# Reading a nanobody interface with peptide deformylase

The target is peptide deformylase from the Terrabacteria group.

Target sequence: MIKEIVTDQFLLSRTAAKATNDDGQVASDLYDTLSYYYFEKGTCVGMAANMIGVNKAVIAFVDNEKIQIMYNPIIMKEEGKYATKESCLSHPREEAKDTFRYKKIKVSYLDENFKKKIKTYTGFTAQIIQHEMDHLEGVLI

Starting nanobody, numbered sequentially along the chain: QLQLVESGGGLVQAGGSMRLSCAASQNFGIVTMGWHRQAPGKQRELVAAILDESPYYADSVKGRFTISRDNTKNTVYLQMNSLKVEDTAVYYCAALLIGAHHLYWGQGTQVTVSS

Backbone model:
């Protein structure tokens, strides 16, 4: 189901609870919501579950024109630190905020079938994943 | 502040060519850049967009327009060939920033195609 986007800083500032295999509806709603904003609106490339009002460690992001789901993502290795500027959902009227990202990340996660995966990401996809993972820690970015 | 500065518009005869440029501020996480256009009395419509090196084109411009992007300059280009009077519009540069839920827009540049 396509869900309304949450911008409440209090709700966005909490550390996400660990996802379990019972959270399939959260992933489905996140998939549908990001699919709408990416393919229909062209205005979003990634989402964390708290952006649809659910405090669970689930993210969705666009990779090669496909939406990928990660449960409980953890960065295992980072390489190539760089400075960049990103938009902040909780403060859409503010200037883009300075942040540091890594050009290359190795991520451990559970996929849409709740199966363990370890993959390396680079480029814009890596930056998107890092941005959405900050939301899981309650970082208002 | 993200700035998008368009250049290259103007008057051209039907069948002619024109190249638009849009330069974005440095050091922004800009995922997608593209061009929209708005003819008088019409809704703004997507013309072309490029994510990394993957271009997209509206059906009305396929084969005539080419979008390209230079990430080292944060600049997107629209090469417009075989121009038609119906291509007359204000062309707006658009950018999607990581974390955003809306597009960032340039001021627009007028393209006028005379018969």

All structures and outcomes here are computed predictions, untested by experiment.

## Around the CDR3 loop

What happens with I to V at position 30 in CDR1 and L to I at position 96 in CDR3? The starting nanobody has no reliable placement on the target, so neither residue has assignable contacts.

Prediction: a loss. The variant is also unplaced, and the start remains the incumbent, the design to beat.

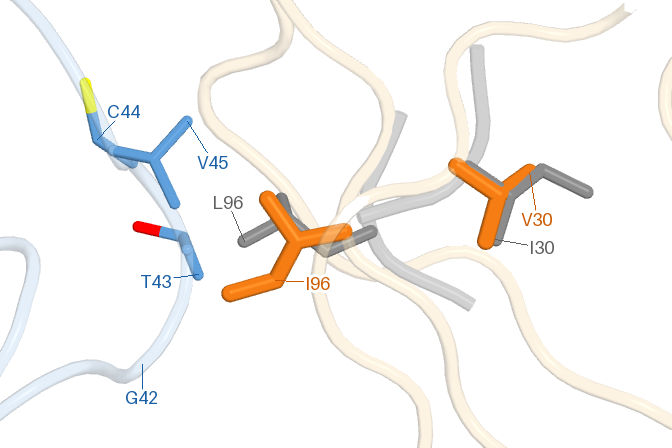
L to I at position 96 and I to V at position 30, with old side chains gray, new ones orange and target G42, T43, C44 and V45 blue. The close-ups each come from a single predicted structure, whose polar contacts are dashed; the text goes by what most predictions agree on, which may be fewer bonds.

What about G to M at position 99, giving a CDR3 glycine with unknown partners a long, flexible side chain?

Prediction: the replacement is expected to hurt. Placement stays uncertain, so contacts cannot say why.

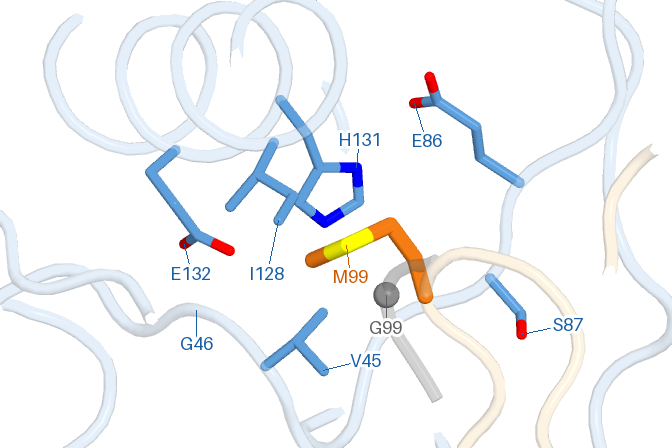
G to M at position 99, with target V45, E86 and H131.

How does an aromatic ring fare in place of the same glycine, with G to Y at position 99?

Prediction: tyrosine is expected to reduce affinity, and no dependable binding geometry emerges.

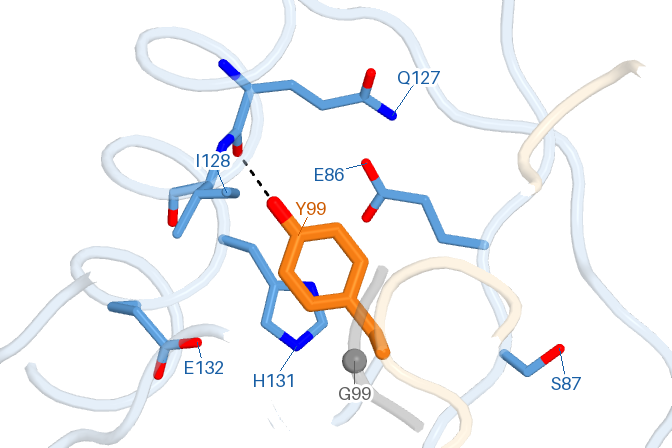
G to Y at position 99, with target E86, Q127 and H131.

What if G to A at position 99 joins L to S at position 103, another CDR3 site without defined contacts?

Prediction: a loss. One replacement restricts the backbone and the other removes hydrophobic bulk, but this unsettled model cannot separate their effects.

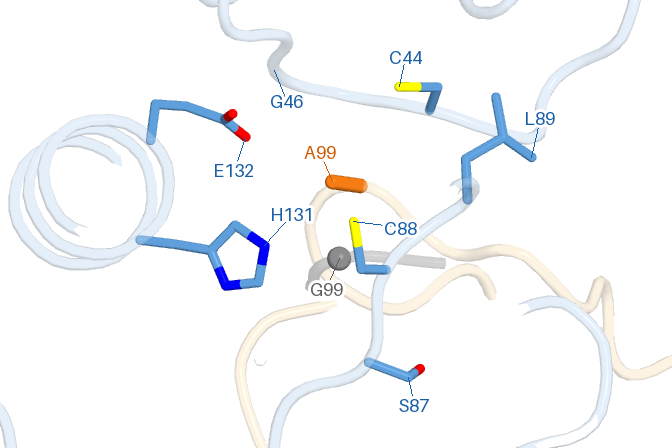
G to A at position 99, with target C44, S87, C88 and H131.

## The flanks of CDR3

Neither flanking leucine has an assigned partner, so what follows from L to G at position 96 and L to M at position 103?

Prediction: the pair is expected to weaken binding. Glycine may loosen the loop, though the complex is too uncertain to tell.

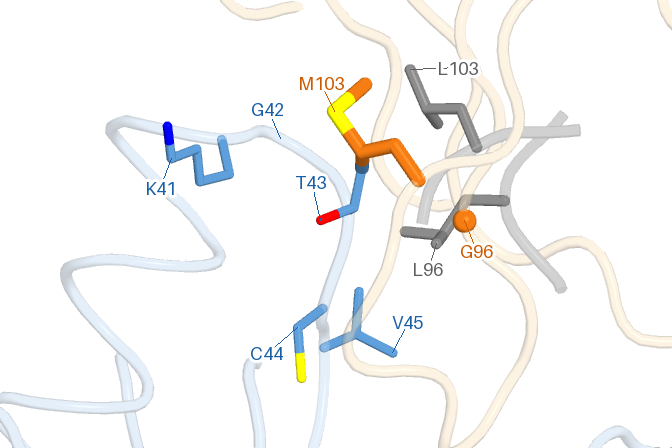
L to G at position 96 and L to M at position 103, with target G42, T43 and C44.

What do bulk and polarity do at two unplaced leucines, through L to W at position 96 and L to Q at position 97?

Prediction: they are expected to hurt, with no trustworthy contacts to explain it.

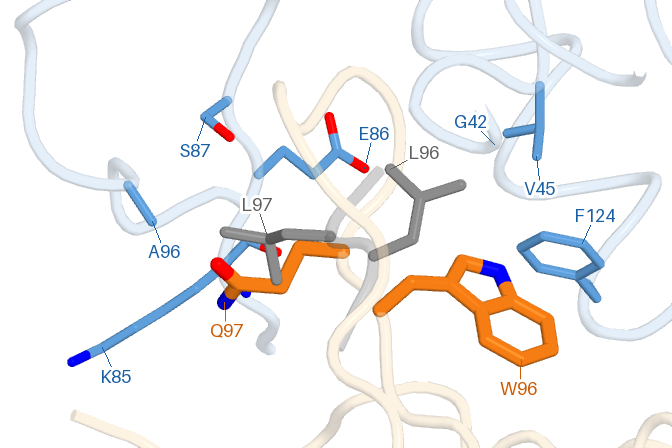
L to W at position 96 and L to Q at position 97, with target V45, E86 and F124.

How do those same sites take a negative charge and earlier branching, L to D at position 96 and L to I at position 97?

Prediction: another loss. The nanobody's position on the target remains unresolved.

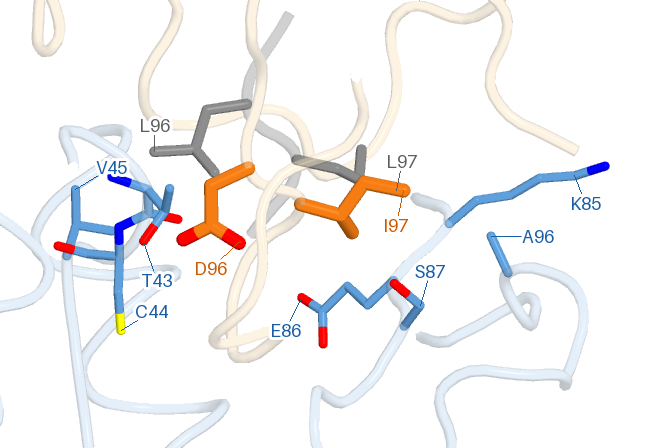
L to D at position 96 and L to I at position 97, with target T43, C44 and E86.

With the incumbent's contacts still unknown, what comes of staying hydrophobic, using L to M at position 97 and L to W at position 103?

Prediction: this variant is expected to reduce affinity and offers no interpretable interface.

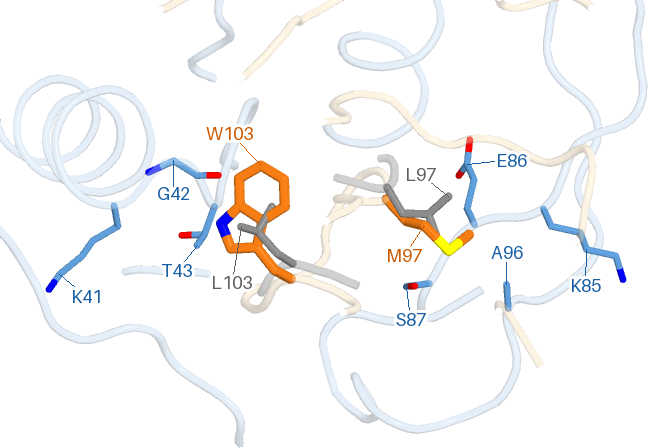
L to M at position 97 and L to W at position 103, with target G42, T43 and E86.

## The CDR3 tip and its surroundings

What does G to A at position 99 do alone, adding just a methyl group to the unplaced loop?

Prediction: a loss, again without a settled complex. Since even alanine is disfavored, glycine's size or backbone freedom may matter.

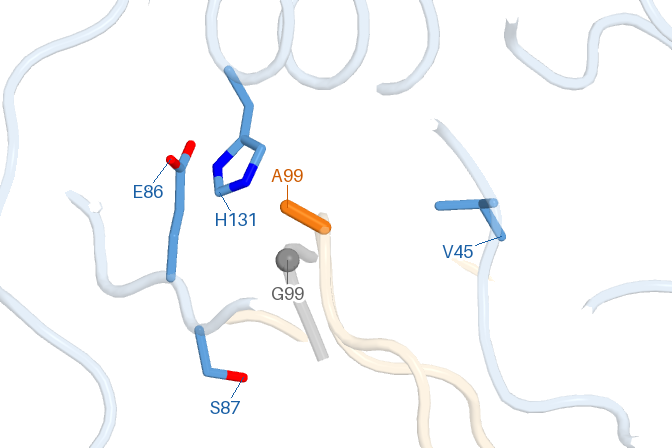
G to A at position 99, with target V45, E86, S87 and H131.

What about two valines at sites without defined contacts, T to V at position 32 in CDR1 and I to V at position 98 in CDR3?

Prediction: a large gain, and this variant becomes the incumbent. The nanobody now sits in a well-defined position. Its V98 nestles against target E86, Q127, I128 and H131 and forms a backbone-to-backbone hydrogen bond with target S87, while its V32 only grazes target V45. The shorter side chain at 98 may let the backbones meet, but neither replacement is tested alone.

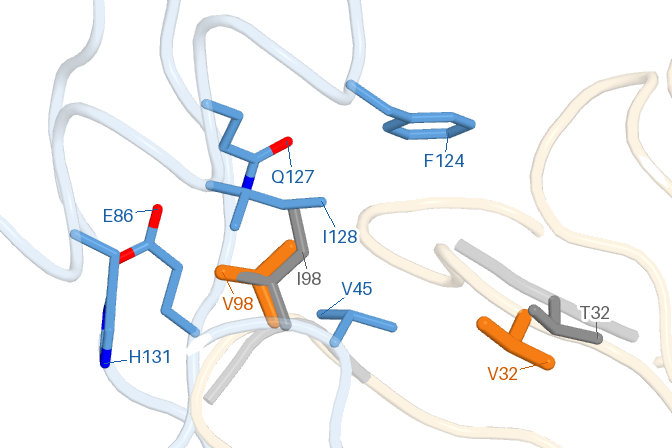
I to V at position 98 and T to V at position 32, with target V45, E86, I128 and H131.

What follows from V to L at position 98 and H to Q at position 101? Binder V98 occupies the site just described, and H101 rests against target C44 and L89.

Prediction: the modelled interface deteriorates. L98 keeps valine's partners, but Q101 retains only target L89. Binder V31 loses target V45 and F124, while binder L51 trades target Y38 for F124 and I128. The larger leucine may shift the nanobody, or the histidine ring may be missed.

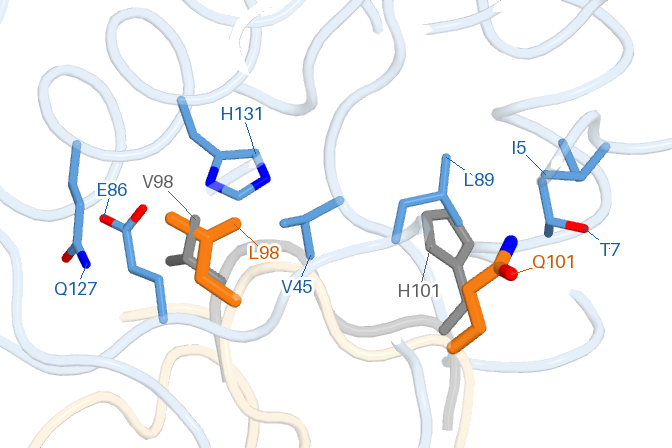
V to L at position 98 and H to Q at position 101, with target E86, L89 and H131.

How does the incumbent respond to G to L at position 99? The glycine lightly brushes target S87, C88, L89 and H131.

Prediction: a large loss. The nanobody can no longer be placed reliably. Alongside the alanine, methionine and tyrosine variants, this suggests that the site lacks room for a side chain or needs a backbone shape that favors glycine.

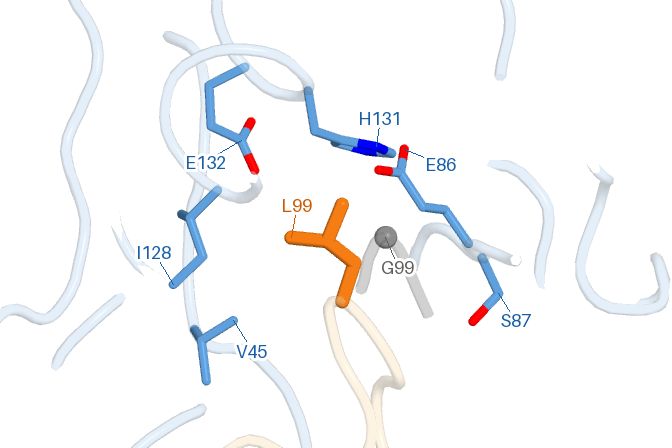
G to L at position 99, with target V45, S87 and H131.

## The CDR1 side of the interface

What is the effect of I to L at position 30, where isoleucine makes only glancing contact with target F124?

Prediction: it is expected to weaken binding. Leucine keeps that faint contact, and binder L97 gains target A96. However, binder L46 loses target E40, and binder Y56 loses both its packing against target Y38 and its hydrogen bond to that residue's backbone. The cost probably arises away from the replacement itself.

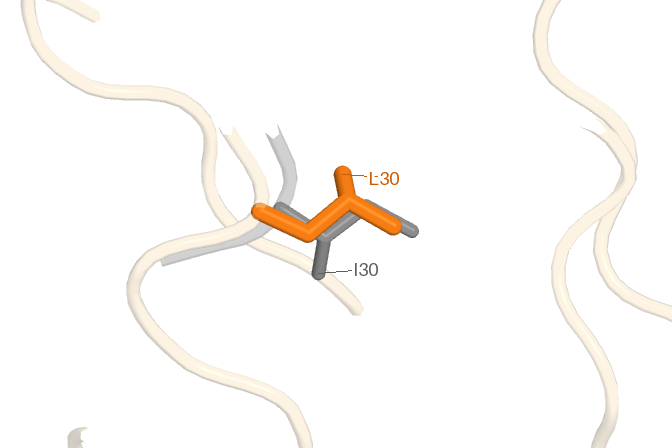
I to L at position 30, with no target residue near enough to draw.

What about G to N at position 29 with V to L at position 31? Binder G29 skims target T84 and K85, while V31 lies against target V45 and F124.

Prediction: the pair is expected to hurt. The nanobody docks differently, with L31 against target Y82 and Q127 and N29 lacking a consistent partner. Added bulk at either site may disfavor the earlier arrangement.

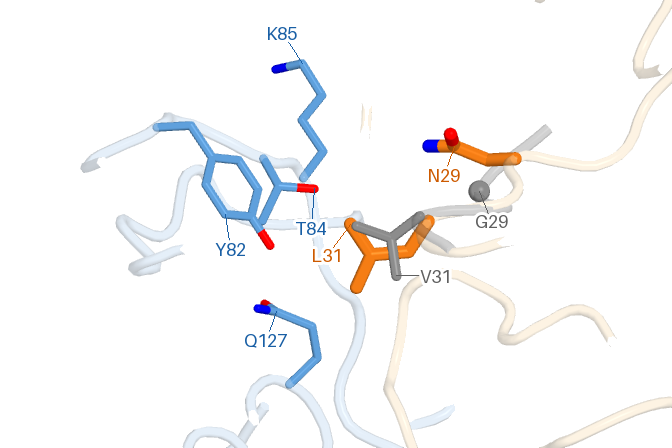
G to N at position 29 and V to L at position 31, with the old binder overlaid on the new pose beside target Y82, T84, K85 and Q127.

What happens with V to P at position 31 and, in CDR3, A to G at position 100? Binder V31 contacts target V45 and F124, and A100 just reaches target T43, C44 and S87.

Prediction: the modelled interface improves, and both replacements enter the incumbent. P31 keeps target F124, G100 keeps alanine's light contacts, and binder L46 loses target E40. These contacts do not explain the gain. Proline may stiffen CDR1, or glycine may ease the CDR3 turn.

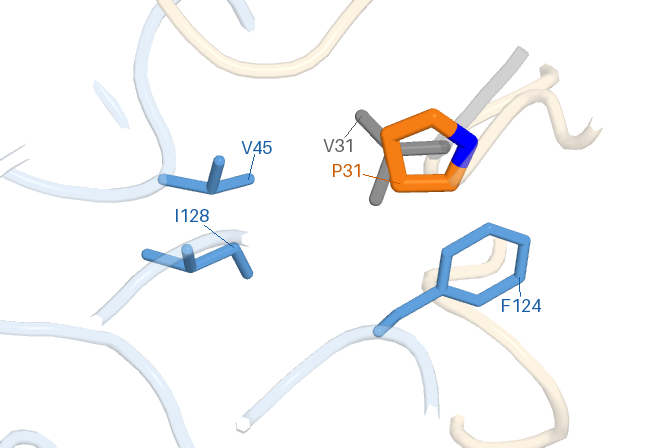
V to P at position 31, with target V45, F124 and I128.

How do G to W at position 29 and P to K at position 55 in CDR2 fare? Binder G29 now grazes target T84 and F124, and P55 has marginal contact with target E65.

Prediction: they are expected to reduce affinity sharply, so the incumbent stays. The complex loses its defined geometry. Both variants replacing G29 lose, hinting that glycine suits this site, but each carries a second replacement, and removing proline could also unsettle CDR2.

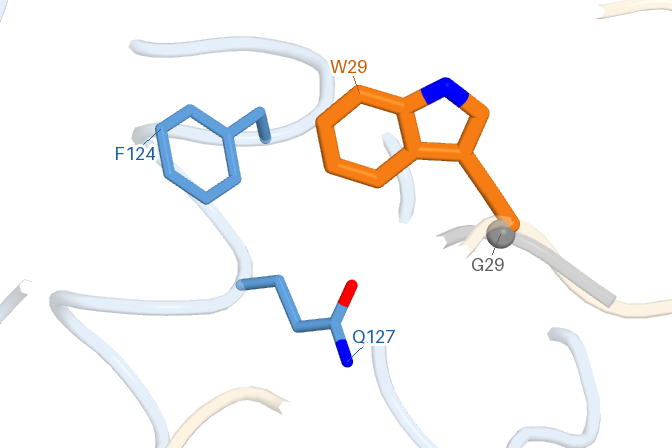
G to W at position 29, with target F124 and Q127.

## The base of CDR3

What does L to N at position 103 do, where leucine leans against target T43?

Prediction: asparagine is expected to strengthen binding, and the variant becomes the incumbent. N103 forms a hydrogen bond to the backbone of target G42, and binder S54 gains one to target N64. An amide probably suits this loop's polar backbone better than a hydrocarbon does. Serine, methionine and tryptophan appear here only in unplaced variants with a second replacement, so they offer no clean comparison.

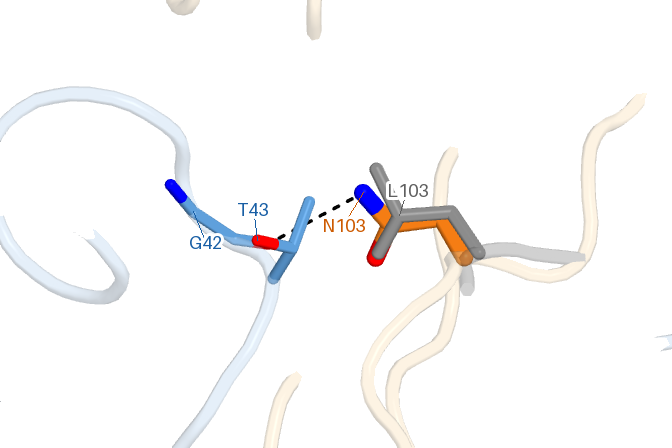
L to N at position 103, with target G42 and T43.

## What the target wants

The best design overall carries P31, V32, V98, G100 and N103. It shows a large predicted gain over the start and has a confidently modelled interface.

Final sequence: QLQLVESGGGLVQAGGSMRLSCAASQNFGIPVMGWHRQAPGKQRELVAAILDESPYYADSVKGRFTISRDNTKNTVYLQMNSLKVEDTAVYYCAALLVGGHHNYWGQGTQVTVSS

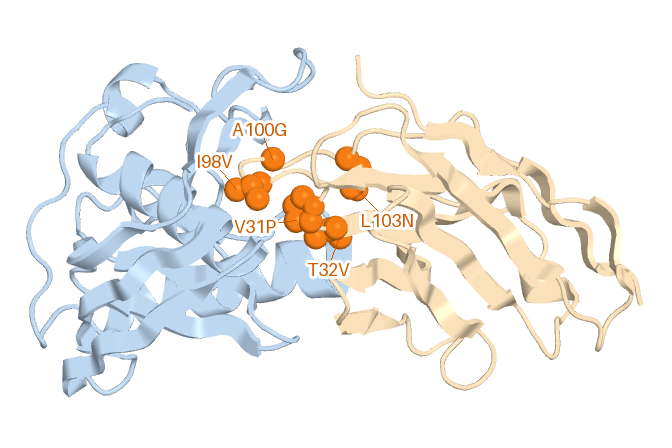
The whole final complex, with the target pale blue, the binder pale orange and side chains that differ from the start as orange spheres.

The predictions favor an interface centered on CDR3. A compact valine at 98 sits against target E86 and helix residues Q127, I128 and H131, with its backbone bonded to target S87. Glycine is preferred at 99 and fits at 100. Around them, binder L96 meets target T43 and C44, L97 meets target E86, H101 meets target C44, M51 and L89, and H102 meets target P92. At 103, the preference is for a small amide that reaches the backbone of target G42.

The other loops add support. Binder P31 and D52 contact target F124, while F28, L51 and Y56 offer hydrophobic or aromatic surfaces to target K85, V62 and F39, respectively. Binder S54 supplies a hydrogen bond to target N64. The evidence backs V32 with V98, and P31 with G100, only as pairs.

The predictions argue against adding a side chain at 99 or placing leucine at 30. More tentatively, because those replacements come in pairs, they disfavor extra bulk at 29, 31 or 98 and giving up L96, L97 or H101.